Engineer: The target is tautomerase: MPLLQFETTVEMTVQQKRSFADAVRTSYSRRMQTGTGHVAVVIRPRGAGELSIGRQTDDDRLLFLDAEIRSGRTFEQKRSFALEVMDLTADEFDVPEPNMKVVFTEHEGRQMMGYDRVGSDWNPDEETDT

The starting nanobody is: QWQLVESGGGLVQAGGSLRLSCTASGRGFEFLAMGWYRQTAGNEREWVAFIKYLGTAYYADSVKGRFTISRDNAKNTVYLQMNSLKPEDTAVYYCARRKYPGDNDPKDLYWGQGTPVTVSS

Co-folded model of the target and the binder:
């Protein structure tokens, strides 16, 4: 049920956006131990000056993730996912390490839903499909 | 523990073609760039090509236009299509994968065992 919201000044083609989102869903499924089918990815392009962080380099390539997730995962699971996203972003788009940020906001599982499904809290018995 | 297994090397006549494959297995980030290096006896490994996870490819000037790198992420496999081969392309070809983003220092790469390529005139 996660909603992964990216803000970025990186210019991406449509195909790059699709491939990035697929890679992010694969990482989420593997590290957060869940299926890919309910992993939503939003990519919000931002123009020059519209994103900033105090530690940033002179490079204006930035990427921020606000990860809205279900409660129940360990710090290590969340950290592992965050690191993979930042490594992918740094390697793929040359975004400097200081120019990235990831924040998790946890919700009770019932606060996250689709049309015909209400979420439940995550538990360690969930399977991956990756 | 990453393992990189190359295949597809062999003997070919000048002007011919070969396709090298490298399949990666192991735990860790499979999303970092992978590529190919080559080595002749008594020399350091020379960079040939690399490809980022999302498909952006880069080539050494000596192979540009003749070699094409690609990847199949579902199979964790990277390919090097080598066309218009020259005797100067004779080398052991090594698959490599970055340990860290943006880092091409040979000490910071995972290496395969190598696959020999011989191009006869």
């Amino acid at each position: 049920m996660p909603l992964l919201q990216f803000e970025t000044t990186v210019e991406m083609t449509v195909q790059q956006k699709r491939s990035f989102a697929d890679a992010v869903r694969t990482s989420y499924s593997r590290r957060m131990q869940t299926g890919t089918g309910h992993v939503a990815v939003v990519i919000r392009p931002r123009g020059a000056g519209e994103l900033s962080i105090g530690r940033q380099t002179d490079d204006d390539r930035l990427l921020f993730l606000d990860a809205e997730i279900r409660s129940g995962r360990t710090f290590e699971q969340k950290r592992s996912f965050a690191l993979e996203v930042m490594d992918l972003t740094a390697d793929e788009f040359d975004v400097p390490e200081p120019n990235m940020k990831v924040v998790f906001t946890e919700h009770e599982g019932r606060q996250m839903m689709g049309y015909d499904r209400v979420g439940s809290d995550w538990n360690p018995d969930e399977e991956t499909d990756t | 523990q990453w393992q990189l297994v190359e295949s597809g090397g062999g003997l070919v006549q000048a002007g011919g073609s070969l396709r090298l494959s490298c399949t990666a297995s192991g735990r860790g980030f499979e999303f970092l760039a992978m590529g190919w290096y080559r080595q002749t006896a008594g020399n350091e490994r020379e960079w040939v090509a690399f490809i980022k996870y999302l498909g952006t490819a880069y080539y050494a000037d000596s192979v540009k236009g003749r070699f094409t790198i690609s990847r199949d992420n579902a199979k964790n496999t990277v390919y090097l299509q080598m066309n218009s081969l020259k005797p100067e392309d004779t080398a052991v070809y090594y698959c490599a994968r970055r340990k860290y983003p943006g880092d091409n220092d040979p000490k910071d790469l995972y290496w395969g065992q190598g696959t020999p390529v011989t191009v006869s005139s």

Analyst: All structures and effects on binding here are computed from a model of the interface, not measured.

Engineer: The first trial is A33D, in CDR1, where the alanine's backbone hydrogen-bonds to target D91. Should it go into affinity maturation?

Analyst: No, it is predicted to undermine binding severely. The variant has no reliable placement on the target, probably because it brings a larger, negative side chain up against an aspartate.

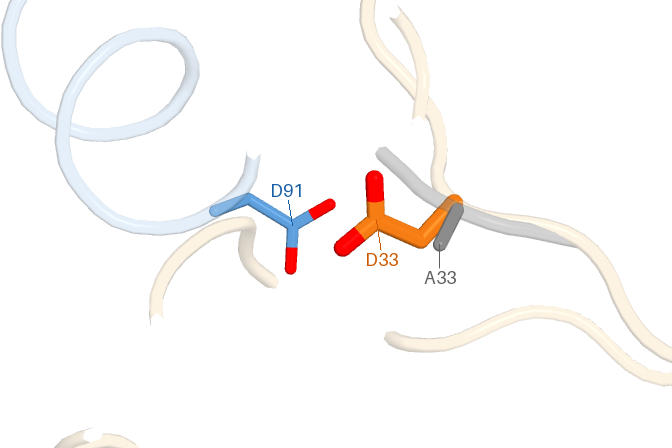
A33D laid onto the earlier pose near target D91, with the old side chain gray, the new one orange and target residues blue. Here and below, any dashes link polar atoms that lie close in one sampled model; the discussion ignores those that don't recur across predictions.

Engineer: In CDR2, T56 only grazes target Q16 and E92. Is the effect of T56S on affinity positive, negative or null?

Analyst: About null in the prediction, so threonine stays. Serine makes no lasting contact, suggesting that the lost methyl group contributes little.

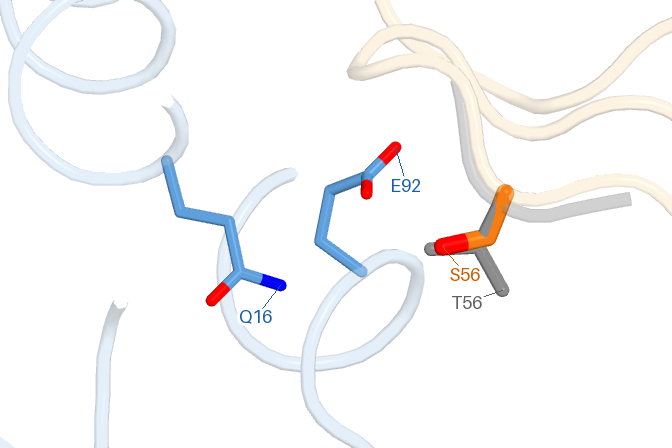
T56S with target Q16 and E92.

Engineer: F31 in CDR1 rests against target T26, S27, E84 and L88. Tell me whether F31R gains or loses affinity.

Analyst: It loses a great deal of predicted affinity, and its bound position is uncertain. Despite the nearby glutamate, this patch seems to need a nonpolar group against target L88.

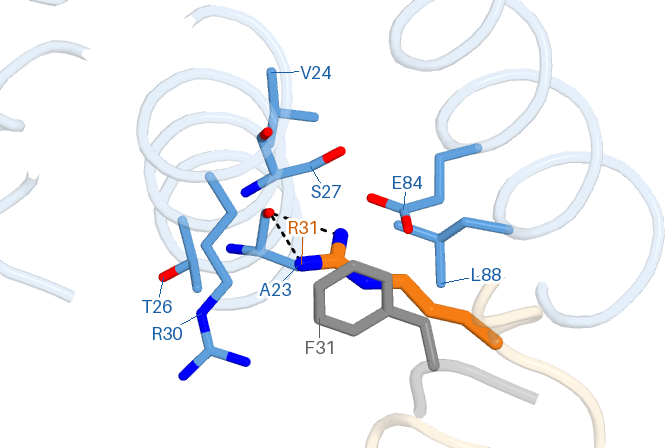
F31R with target A23, V24, T26, S27, R30, E84 and L88.

Engineer: P101 in CDR3 sits against target D87, A90 and D91. Should P101T go forward?

Analyst: No, modelled binding is far worse, with no dependable complex. Proline's ring probably both supplies a packing surface and holds the loop in shape.

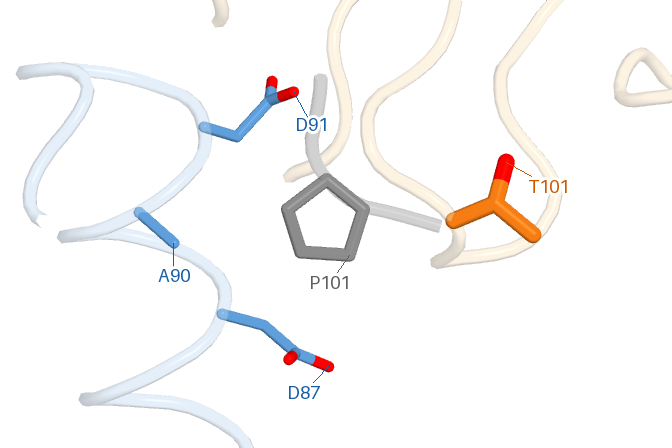
P101T laid onto the earlier pose, with target D87, A90 and D91.

Engineer: K52 in CDR2 lies against target E92, hydrogen-bonds to its backbone and forms a salt bridge with target D94. What effect does K52N have?

Analyst: A strongly negative one on predicted affinity. No clear binding mode emerges. Asparagine presumably lacks the reach and charge to engage this acidic stretch.

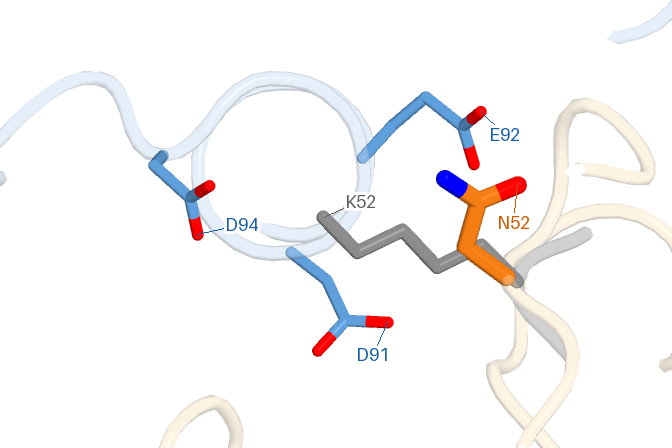
K52N laid onto the earlier pose, with target D91, E92 and D94.

Engineer: K52Y replaces that same partner of target E92 and D94. Does it gain or lose affinity?

Analyst: It is predicted to lose affinity, though less drastically. Its placement is also uncertain. Tyrosine offers more reach than asparagine but apparently cannot replace the charged amine.

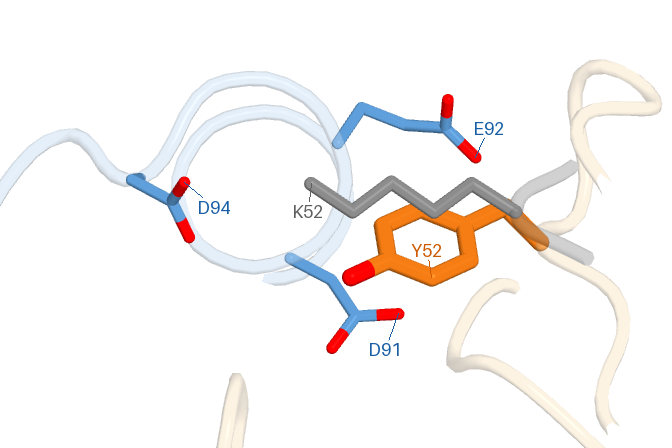
K52Y with target D91, E92 and D94.

Engineer: Binder E30 forms a salt bridge with target R30 but lies near the like-charged target E84. Does E30D belong in the maturation round?

Analyst: Yes, it is expected to boost binding, and it becomes the baseline. Aspartate keeps the bridge, and its shorter side chain may ease repulsion from E84.

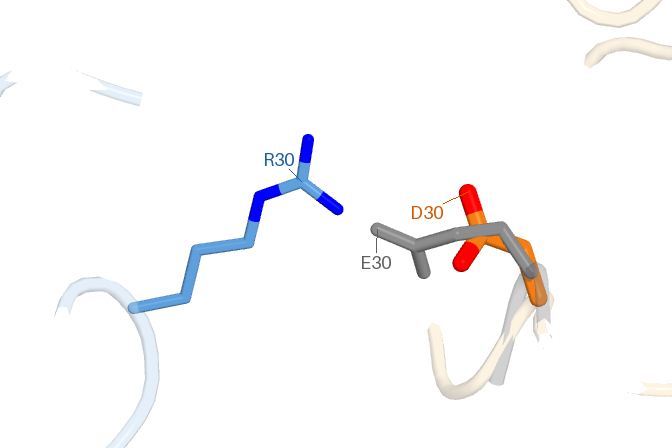
E30D with target R30.

Engineer: On this baseline, K52N again removes the lysine facing target E92. Positive, negative or null?

Analyst: Strongly negative for computed affinity, again without a trustworthy pose. The CDR1 change does not appear to make the lysine dispensable.

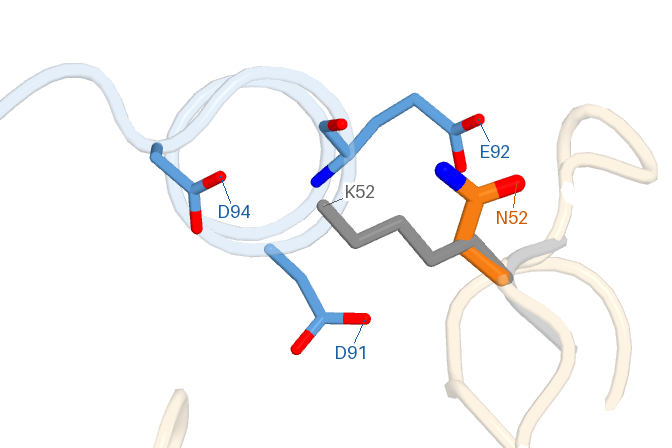
K52N laid onto the E30D design's pose, with target D91, E92 and D94.

Engineer: Y53 in CDR2 touches target A23, and its backbone hydrogen-bonds to target E92. Does Y53R gain or lose?

Analyst: It loses predicted affinity, so tyrosine stays. Arginine keeps the backbone bond but leans on target L88 instead of A23. An aromatic ring probably suits these nonpolar residues better.

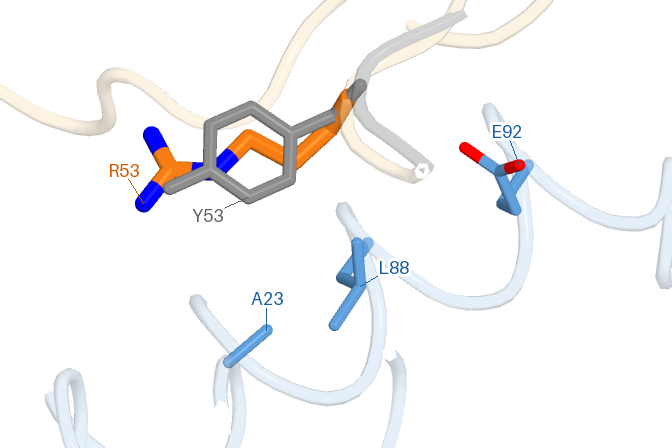
Y53R with target A23, L88 and E92.

Engineer: F29 in CDR1 lies across target E84, D87 and L88. Should F29S be carried forward?

Analyst: Yes, modelled binding improves, and it joins E30D in the baseline. Serine touches only target D87. A small polar group may fit beside these acids better than a bulky hydrophobic ring.

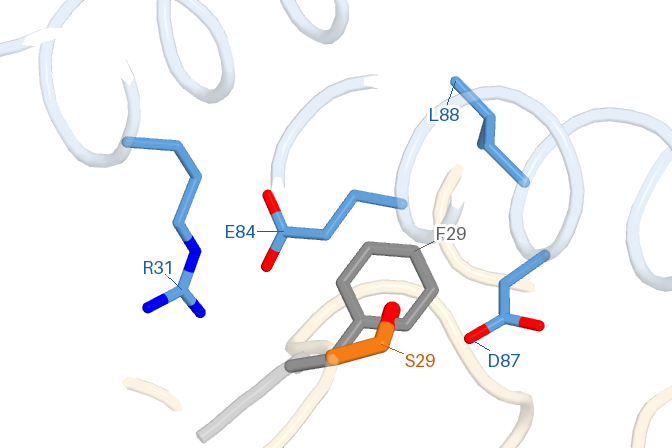
F29S with target R31, E84, D87 and L88.

Engineer: Binder F31 now contacts target A23, S27, E84 and L88. Which way does F31V move affinity?

Analyst: Upward in the prediction, so the baseline takes it. Valine meets target E84, D87 and L88, and binder D30 gains a backbone hydrogen bond to E84. Unlike arginine, valine stays nonpolar, and its compactness may let the loop settle closer.

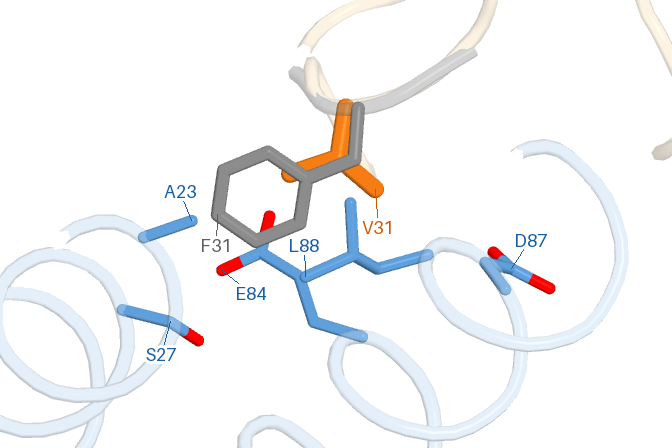
F31V with target A23, S27, E84, D87 and L88.

Engineer: L54 in CDR2 nestles among target S19, F20, L88, E92 and F93, with a backbone hydrogen bond to E92. Tell me whether L54I gains or loses.

Analyst: Predicted affinity falls sharply, and no convincing complex remains. Isoleucine is the same size but branches nearer the backbone, so this site appears sensitive to shape.

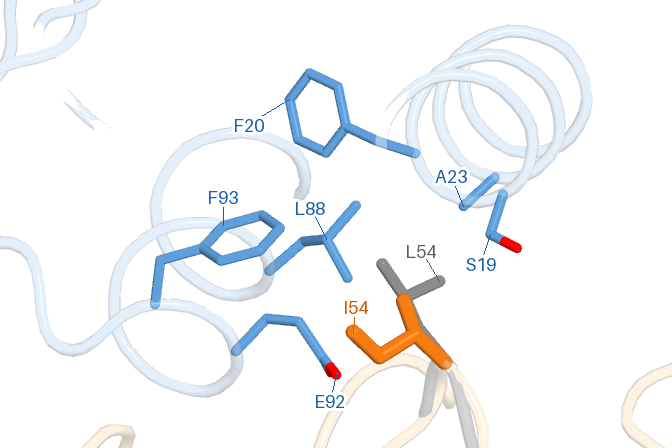
L54I laid onto the earlier pose, with target S19, F20, A23, L88, E92 and F93.

Engineer: L32 in CDR1 presses against target D87 and D91. Should L32R go into maturation?

Analyst: No, it is expected to weaken binding. Arginine forms a salt bridge with D87 and still touches D91, but binder G28 loses its backbone hydrogen bond to target R31. Binder S29 and R98 also lose their packing against D87 and D91, respectively. The bridge seems to cost more than it returns.

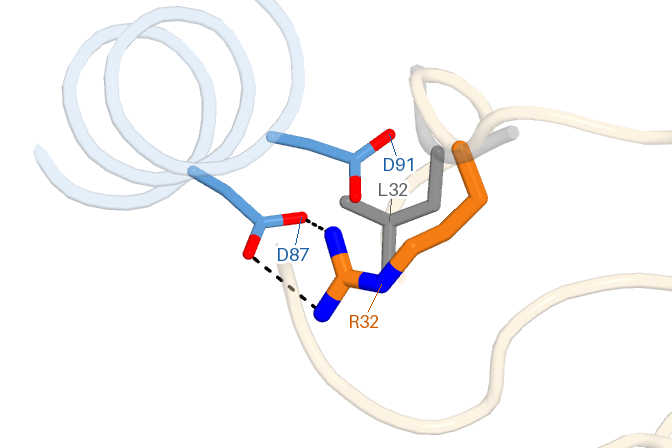
L32R with target D87 and D91.

Engineer: Y100 in CDR3 only brushes target D91. Is Y100K positive, negative or null?

Analyst: Positive for predicted affinity, and it enters the baseline. The contacts don't explain why: lysine also hardly reaches D91, while the hydrogen bonds from binder S29 to target D87 and from binder D30 to target E84 disappear. Longer-range attraction to the acidic surface is one possibility.

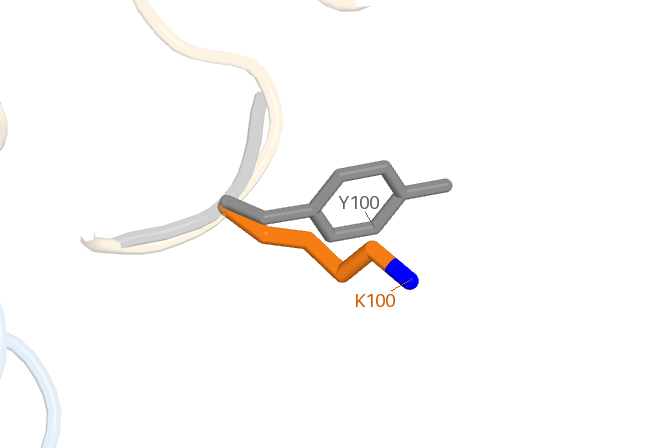
Y100K, with no target residue close enough to draw.

Engineer: Binder L54 contacts target S19, F20, L88 and E92, keeping its backbone bond to E92. Does L54R gain or lose affinity?

Analyst: It loses heavily in the prediction, so leucine stays. The variant cannot be placed with confidence, probably because a long, charged side chain fits this largely nonpolar site poorly.

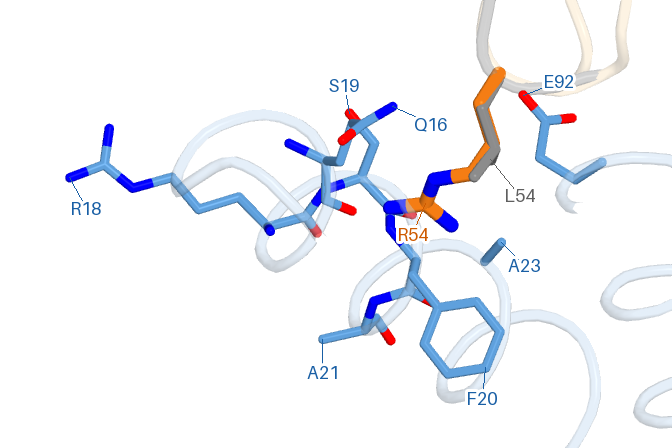
L54R laid onto the earlier pose, with target residues including S19, F20, A23 and E92.

Engineer: Which design is best overall?

Analyst: The one carrying F29S, E30D, F31V and Y100K, predicted to bind far better than the start: QWQLVESGGGLVQAGGSLRLSCTASGRGSDVLAMGWYRQTAGNEREWVAFIKYLGTAYYADSVKGRFTISRDNAKNTVYLQMNSLKPEDTAVYYCARRKKPGDNDPKDLYWGQGTPVTVSS

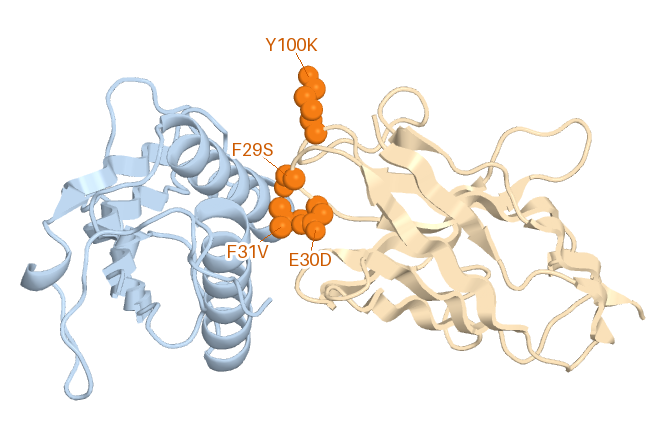
The final complex, with the target pale blue, the binder pale orange and side chains that differ from the start as orange spheres.

Engineer: What does this target want from a binder?

Analyst: The predictions favor a close fit to its acidic helix, from E84 to E92, and the nonpolar patch around its F20, A23 and L88. Binder L32, A33, R98, P101 and G102 surround target D91, while binder K52, Y53 and L54 hold target E92.

On the binder, they favor lysine at 52, an aromatic ring at 53, leucine at 32 and 54, alanine at 33 and proline at 101. CDR1 does best with a small polar residue at 29, a compact nonpolar one at 31 and a short acid at 30, although that acid still ends up near target E84. Lysine is favored at the peripheral position 100.

They argue against an acid at 33, isoleucine at 54, and arginine at the packing positions 31, 32, 53 and 54, however acidic the neighboring surface.